The site on this Streptomyces Sigma-70 family RNA polymerase sigma factor poses a mixed chemical problem. Its helices present leucines, methionines and tyrosines beside lysine and arginine, so a binder must cover greasy surface while accommodating charges and polar backbone. The binder here is a nanobody, numbered sequentially along its chain, as is the target.

Target sequence: MDRGAGARREGDRQGRRGGSADDPGLDQLLVRAAEGDEQAFAELYDALAHTVLGLACRVVGDKAQAEEVTQDVMVEVWRTADRFRPARGAARNWVLTLAHRRAVDRVRSVTAGRVRELRAAVMEQERSFDTVAEEVEVREEQRAVFRCLTQLARELRLPLVLAYYEGLTYAEVAEALSMPTGTIKSRMRQGLRRLHDCMEAAS

Starting nanobody: QVQLVESGGGLVQSGDSLRLSCTASGRLIAILDMGWYRQAPGKRRELVADIKRDGSTNYADSVKGRFTISRDNTKDTVYLQMNSLKPEDTAVYYCNAYDPHLDEDYWGKGTQVTVSS

Structure prediction before any mutation:
């Protein structure tokens, strides 16, 4: 559980960037924005929007999507500024935490669209499943995996494709398919067991 | 349903080598992050080495340069080559498999390694 999931943050070389991280004005700008001061918000926007965009770009990997995330974040900052508590931390960190959450949400939304596309393809025919297989460089082992996957019932196959080809966790698969997490975990375990048995028999 | 079976433990002299094996059944290890842990009497279980699905490895400081983890996905087996063994390496060694998509760990029953001085 704690393997591979560890966070390695090494911010020690930041040097406290002389004005932005320690800008005494950012906390006050956010407090004033919470009171409806549009000029304070404009100043806050000018100070942080590029940093928010940089964070969003690193998370979503697409500049157009990151710009949309940045717009959404700054609107939410305006609407929820009254929730900021200066005693609990700097305005900069508060804004960037929100930015990170919305960038992650955006990645998940794009993934959900991909999930719907894959689900439709699996339900209709093997055609788009075959297209996914063609995107992978063809090797004998990969062909055997695809053959075994096609032998699974669709209810077992779809969760496996979403988890292991699209990178979803079981909870994300459950959300994407609007099913209980326990059902999804059970189907994934059963599917993996049958895939293993099929692969073992084929070798 | 996933079962992990360790082998290769035993009693050796300080400076000797051993190779541990862990074979999985019921699951292809190609989709799992694999690892070795150890627990000496009266101590907490600690990570020795892990090897992710992509082949990247991580080692505890106490074993770096002496131990090597590897995997053979065609045999569903992970190995731990232990060189230059020391008495402080004496422990029960456990194989671990982690599926990040199911968020599930699987553990073997362990194999005893004893290093005499």
């Amino acid at each position: 559980m704690d393997r591979g999931a560890g966070a390695r943050r090494e911010g020690d070389r930041q040097g406290r960037r002389g004005g932005s991280a320690d800008d005494p004005g950012l906390d006050q700008l956010l407090v004033r924005a919470a009171e409806g001061d549009e000029q304070a918000f404009a100043e806050l926007y000018d100070a942080l929007a590029h940093t928010v965009l940089g964070l969003a770009c690193r998370v979503v990997g697409d500049k157009a999507q990151a710009e949309e995330v940045t717009q959404d974040v700054m609107v939410e900052v305006w609407r929820t500024a009254d929730r900021f508590r200066p005693a609990r931390g700097a305005a900069r960190n508060w804004v960037l935490t929100l930015a990170h959450r919305r960038a992650v949400d955006r990645v998940r939304s794009v993934t959900a669209g991909r999930v719907r596309e894959l689900r439709a393809a699996v339900m209709e025919q093997e055609r788009s499943f075959d297209t996914v297989a063609e995107e992978v460089e063809v090797r004998e082992e990969q062909r055997a995996v695809f053959r075994c996957l096609t032998q699974l019932a669709r209810e077992l196959r779809l969760p496996l494709v979403l988890a292991y080809y699209e990178g979803l966790t079981y909870a994300e698969v459950a959300e994407a398919l609007s099913m209980p997490t326990g059902t999804i975990k059970s189907r994934m375990r059963q599917g993996l067991r049958r895939l293993h048995d099929c692969m073992e028999a084929a070798s | 349903q996933v079962q992990l079976v360790e082998s290769g433990g035993g009693l050796v002299q300080s400076g000797d080598s051993l190779r541990l094996s862990c074979t999985a059944s019921g699951r292809l290890i190609a989709i799992l992050d694999m690892g070795w842990y150890r627990q000496a009497p009266g101590k907490r279980r600690e990570l020795v080495a892990d090897i992710k699905r992509d082949g990247s490895t991580n080692y505890a400081d106490s074993v770096k340069g002496r131990f090597t983890i590897s995997r053979d996905n065609t045999k569903d087996t992970v190995y731990l080559q232990m060189n230059s063994l020391k008495p402080e390496d004496t422990a029960v060694y456990y194989c671990n498999a982690y599926d990040p998509h199911l968020d599930e760990d699987y553990w073997g029953k362990g194999t005893q390694v004893t290093v005499s001085s």

All structures and binding outcomes here are computed predictions, not measurements. Each trial mutates the parent, meaning the best design so far.

The first trial is Arg27Tyr + Asp50Glu + Leu102Ile. Binder Arg27, in CDR1, rests on target Leu192, while Asp50, in CDR2, has no lasting contact. Leu102, in CDR3, lies against target Lys185 and Met188 and hydrogen-bonds to that lysine through its backbone. The variant is predicted to underperform the parent badly. It has no reliable pose, and the blame cannot be divided among the mutations.

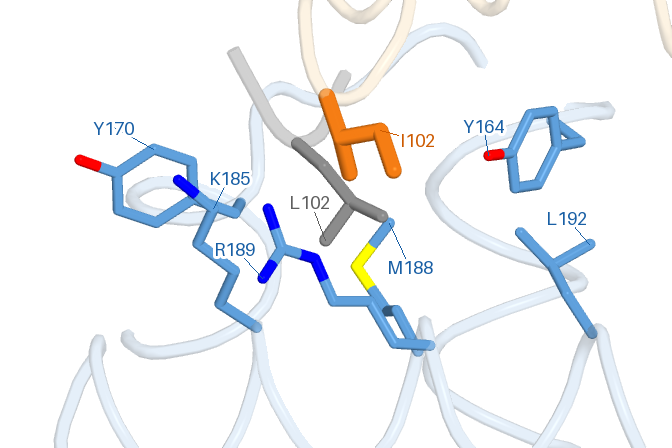
Leu102Ile near target Lys185, Met188 and Arg189, with the old side chain gray, the new one orange and target residues blue. Only one of the repeated predictions is pictured each time, with dashes for its possible hydrogen bonds; only those that persist from model to model count as bonds in the text.

Next comes Gly35Glu + Tyr98Glu + Asp99Gly. Of these binder residues, only Asp99 in CDR3 steadily meets the target, touching and hydrogen-bonding to its Tyr164. Modelled binding is much looser, with no dependable pose. Glycine cannot supply that side-chain bond, though the new glutamates could also be responsible.

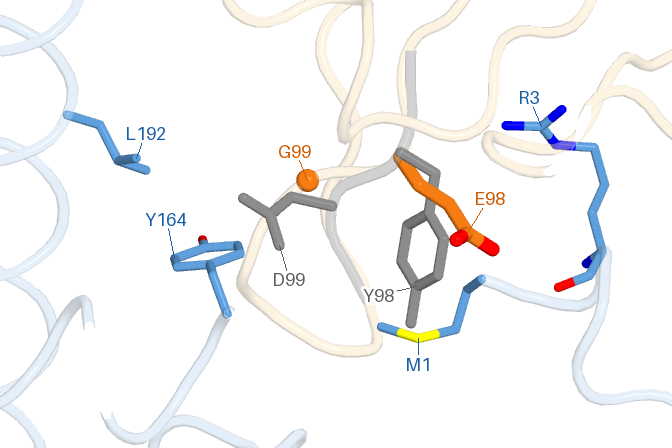
Asp99Gly and Tyr98Glu, laid onto the parent's pose, with target Tyr164 and Leu192.

His101Trp alters a well-connected CDR3 residue. The histidine hydrogen-bonds to the backbone of target Ala163 and Leu168, nestles against Ala163, Tyr164 and Gly167, and pairs backbone to backbone with Tyr170. The computed interface binds far worse, and its geometry is uncertain. Tryptophan is probably too bulky to reproduce this close polar fit.

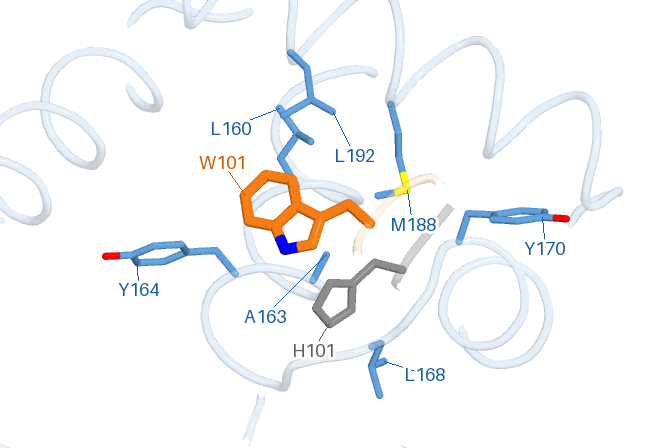
His101Trp among target Ala163, Tyr164, Leu168 and Tyr170.

Leu102Met, alone, replaces the binder leucine lying on target Lys185 and Met188. The prediction makes this variant inferior to the parent. No trustworthy pose emerges, so contacts cannot explain the loss.

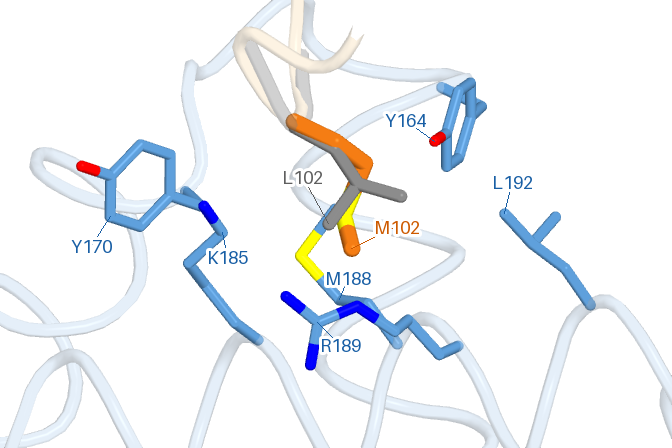
Leu102Met, laid onto the parent's pose, near target Lys185, Met188 and Arg189.

Met34Trp changes a CDR1 residue with no stable target contact. It is predicted to be highly detrimental to binding, leaving no convincing pose. This position usually faces a nanobody's core, where a large ring might disturb the support for the loops.

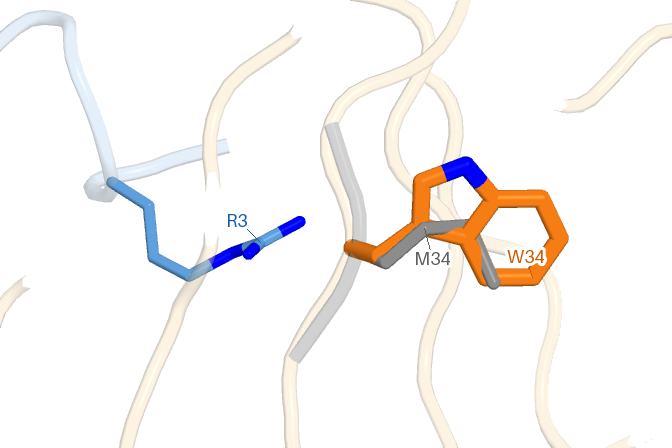
Met34Trp, laid onto the parent's pose, with target Arg3.

In Gly26Trp + Pro100Arg, the CDR1 glycine only grazes target His196, and the CDR3 proline only grazes target Thr169. Predicted affinity climbs, and this becomes the parent. Trp26 covers target Leu192 and His196, while Arg100 remains marginal. The binder also repositions: its Arg27 leaves target Leu192 for His196, adding a backbone hydrogen bond, and its Arg53 bonds to the backbone of target Tyr164. The new aromatic surface is a plausible cause, although neither mutation is tested alone.

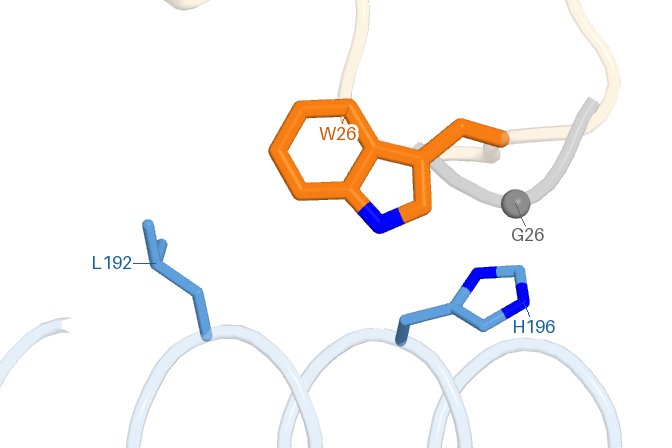
Gly26Trp beside target Leu192 and His196, with the old binder laid onto the new pose.

Thr57Met + Tyr98Arg + Leu102Met combines changes at CDR2 and CDR3 positions lacking steady contacts with another change to the leucine on target Lys185 and Met188. The variant outperforms the parent in the prediction and is carried forward. Met57 and Arg98 form no steady contacts either. Met102 additionally reaches target Arg189 but lacks the backbone bond, and binder Ile31 leaves target Leu192 as the pose moves. Since Leu102Met alone fared worse earlier, its value may depend on its surroundings, or the other mutations may supply the gain.

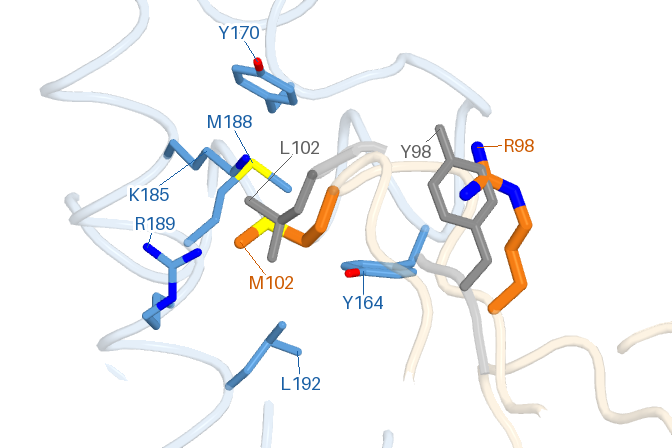
Leu102Met and Tyr98Arg, with target Lys185, Met188 and Arg189.

Asp103Asn neutralizes a CDR3 residue that just brushes target Tyr170. Binding is expected to be looser. Asparagine brushes the same tyrosine, so contacts offer no explanation, though negative charge might help near the target's Lys185 and Arg189.

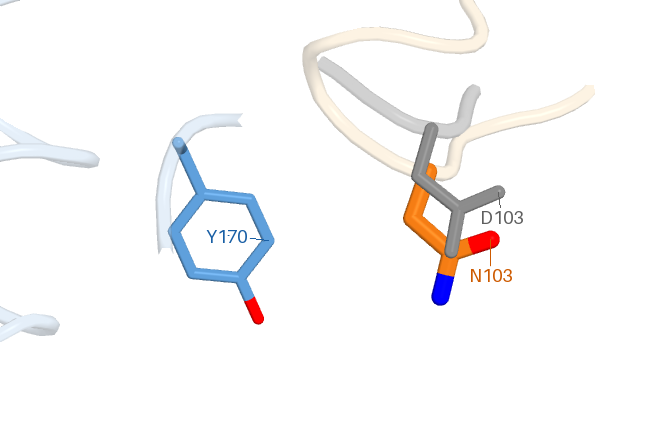
Asp103Asn beside target Tyr170.

Asp99Ser + Arg100Tyr + Asp103Gly replaces the binder's hydrogen-bond partner for target Tyr164, along with residues skimming target Thr169 and Tyr170. The modelled interface binds much worse and has no credible pose. Lost negative charge or an altered CDR3 shape could each contribute.

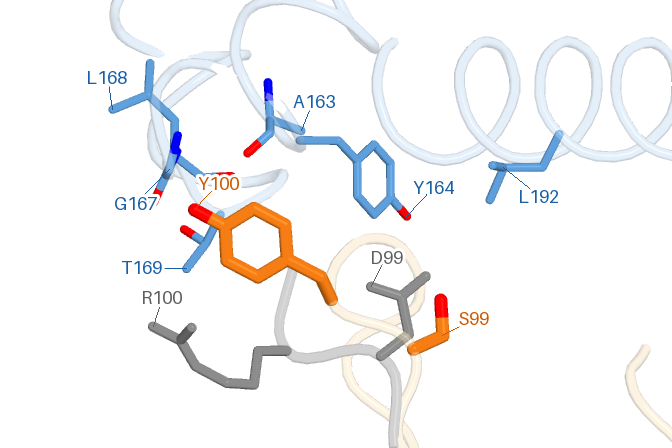
Asp99Ser and Arg100Tyr, laid onto the parent's pose, near target Tyr164 and Thr169.

Arg27Phe + Arg53Gly + Asp99Tyr involves all the CDR loops. Binder Arg27 now lies along target His196, Met199 and Glu200, hydrogen-bonding to His196 and Ser203, while Arg53 and Asp99 both bond to target Tyr164. As a predicted binder, the variant is far inferior, and its placement is unresolved. Replacing several polar partners together is probably costly.

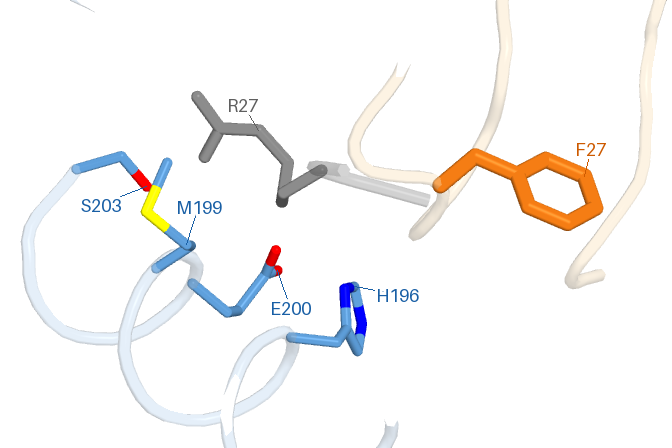
Arg27Phe, laid onto the parent's pose, near target His196, Met199, Glu200 and Ser203.

Arg27Gln + Met102Trp + Asp103Met changes that same binder arginine, the methionine on target Lys185, Met188 and Arg189, and the aspartate near target Tyr170. The set is predicted to harm binding severely, with no reliable pose. Crowding by tryptophan is one possibility, and the loss of charged side chains is another.

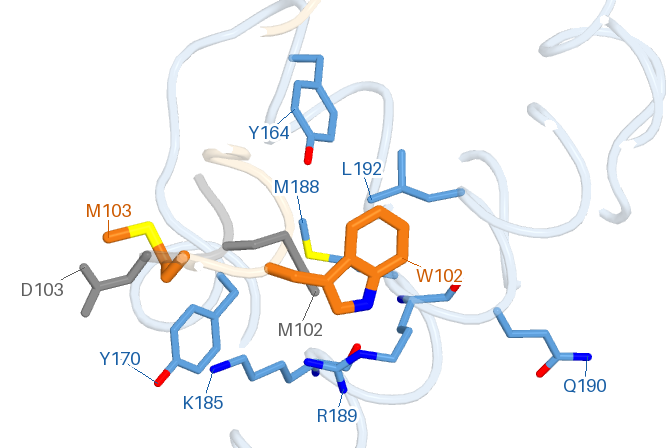
Met102Trp and Asp103Met, laid onto the parent's pose, near target Tyr170, Lys185 and Met188.

Ile31Pro replaces the CDR1 isoleucine resting on target Tyr164. Computed affinity slips. Proline makes no steady contact, and the pose shifts: binder Ile29 reaches target Tyr164 and Leu195 and Met102 regains its backbone bond, but binder Arg27 loses target His196 and Leu28 loses Leu192. Proline probably reshapes the loop while covering less surface.

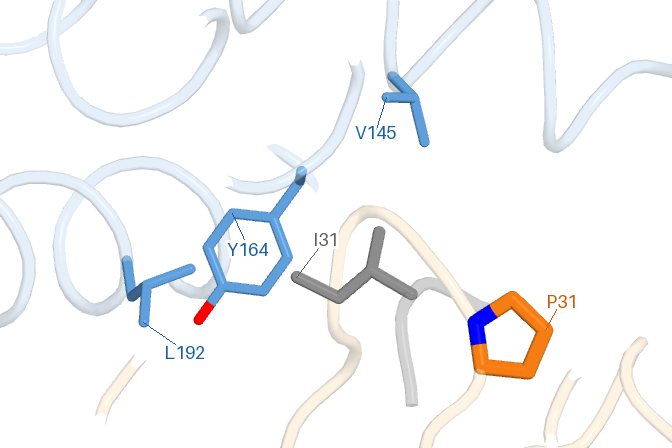
Ile31Pro with target Val145, Tyr164 and Leu192.

Ile31Phe starts from the same isoleucine on target Tyr164. This variant is predicted to outperform the parent and takes its place. Phe31 meets target Val145, Tyr164, Tyr165, Leu192 and Leu195, and binder Met102 recovers its backbone bond to target Lys185. The ring appears to fill a hydrophobic hollow that isoleucine only partly occupies.

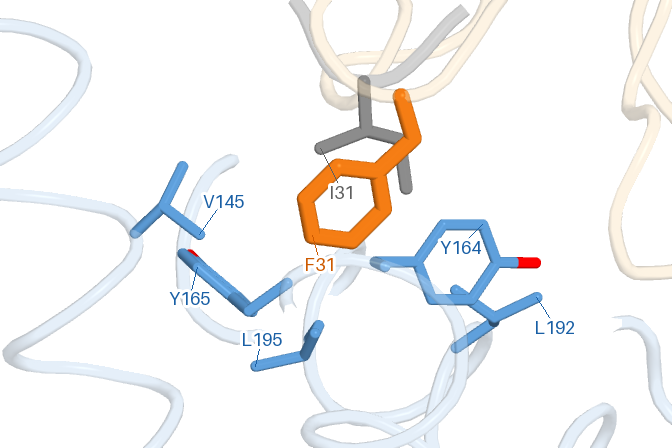
Ile31Phe among target Val145, Tyr164, Tyr165, Leu192 and Leu195.

Trp26Pro + His101Asn + Asp103Tyr alters the binder's ring on target Leu192 and His196, its backbone-binding histidine, and its aspartate near target Tyr170. Modelled binding is looser. Asn101 keeps the hydrogen bonds but loses target Gly167, and Tyr103 settles on target Thr169 and Tyr170. Pro26 trades target Leu192 for Arg193, while binder Arg27 moves from target His196 and Met199 to Leu192. The CDR1 rearrangement may outweigh the added contacts.

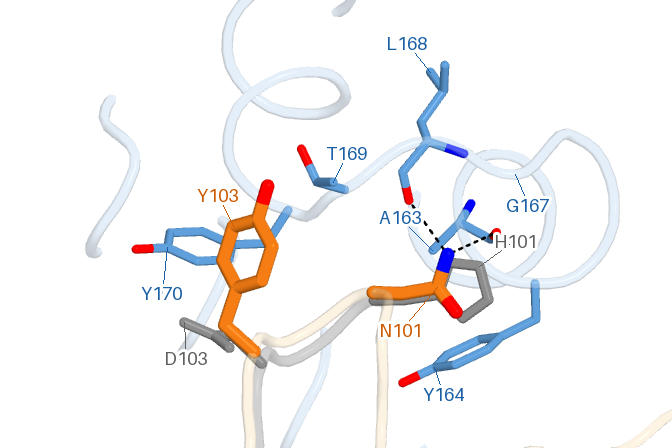
His101Asn and Asp103Tyr near target Ala163, Gly167, Leu168, Thr169 and Tyr170.

Trp26Ser + Arg27Tyr + His101Tyr replaces the CDR1 pair flanking target His196 and the histidine bonded to target Ala163 and Leu168. The computed interface binds worse. Ser26 scarcely reaches target His196, and Tyr27 rests only on target Leu192, which binder Leu28 exchanges for Met199. Tyr101 keeps its packing and backbone pairing but loses the side-chain hydrogen bonds. Both loops plausibly contribute to the decline.

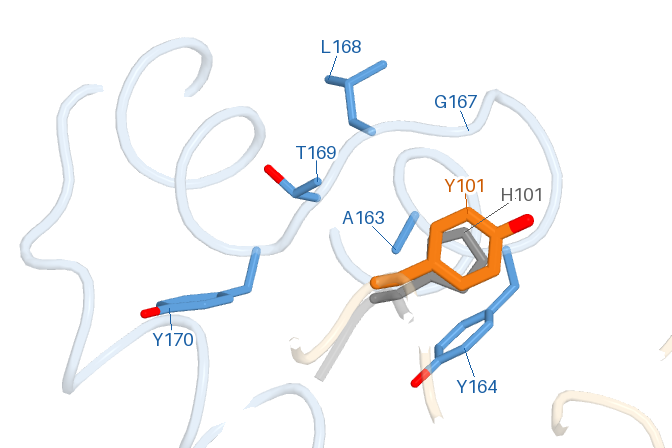
His101Tyr near target Ala163, Tyr164, Leu168 and Tyr170.

Leu28Phe enlarges the CDR1 leucine sitting on target Leu192, Leu195 and His196. The variant is predicted to be far inferior. Phe28 gains target Val145 and Met199 but leaves Leu192, while binder Phe31 loses target Val145 and Arg27 loses His196. The ring seems to compete with its neighbours for space.

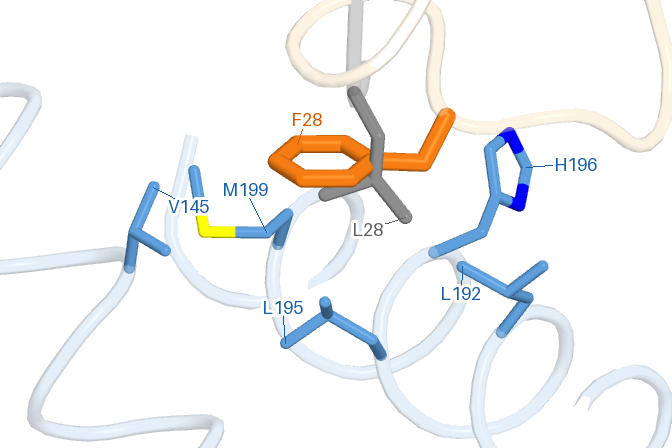
Leu28Phe among target Val145, Leu192, Leu195, His196 and Met199.

Leu28Tyr + Phe31Leu + Glu104Asp changes that leucine, the phenylalanine in the hollow, and the CDR3 glutamate forming salt bridges with target Lys185 and Arg189. The combination is predicted to be strongly detrimental. Tyr28 loses target His196, Leu31 retains only target Tyr164, and the shorter Asp104 bridges only to target Arg189. Binder Trp26 also leaves target Leu192. Poorer filling and shorter reach probably both matter, though they cannot be separated.

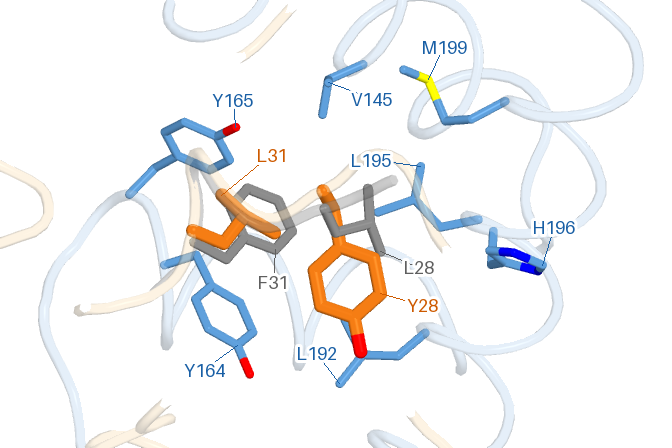
Phe31Leu and Leu28Tyr near target Val145, Tyr164, Leu192, Leu195 and His196.

The best design overall carries Gly26Trp + Ile31Phe + Thr57Met + Tyr98Arg + Pro100Arg + Leu102Met. It has a confidently modelled interface and is predicted to bind far better than the starting nanobody.

Final nanobody: QVQLVESGGGLVQSGDSLRLSCTASWRLIAFLDMGWYRQAPGKRRELVADIKRDGSMNYADSVKGRFTISRDNTKDTVYLQMNSLKPEDTAVYYCNARDRHMDEDYWGKGTQVTVSS

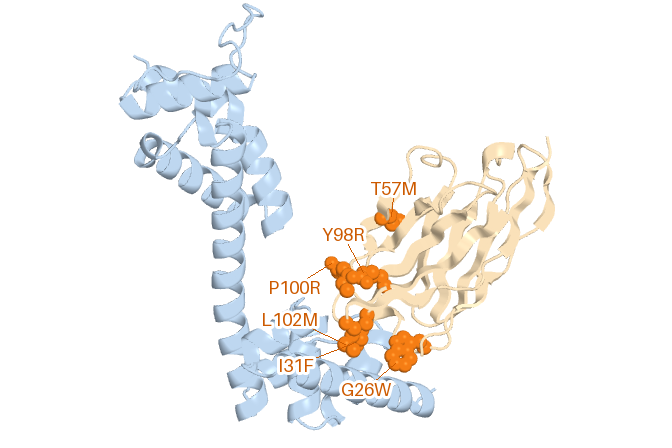
The whole final complex, with the target pale blue, the binder pale orange and side chains that differ from the start as orange spheres.

The predictions favor a fitted hydrophobic surface from CDR1. The clearest evidence supports phenylalanine at binder position 31, filling the hollow beside target Tyr164, with leucine at 28 leaving it room. The favored design also lays Trp26 over target Leu192 and His196 and extends Arg27 toward target Glu200 and Ser203, although their individual contributions are less certain.

Around this patch, the predictions favor polar partners: binder Arg53 and Asp99 for target Tyr164, and a compact hydrogen-bonding residue, His101, for the target backbone at Ala163 and Leu168. Near target Lys185 and Arg189, they favor a long acidic side chain at binder position 104, aspartate at 103, and methionine or leucine at 102 depending on context. They argue against aromatic rings at 28, tryptophan at 34 or 101, proline at 31, and combinations that strip away the polar partners.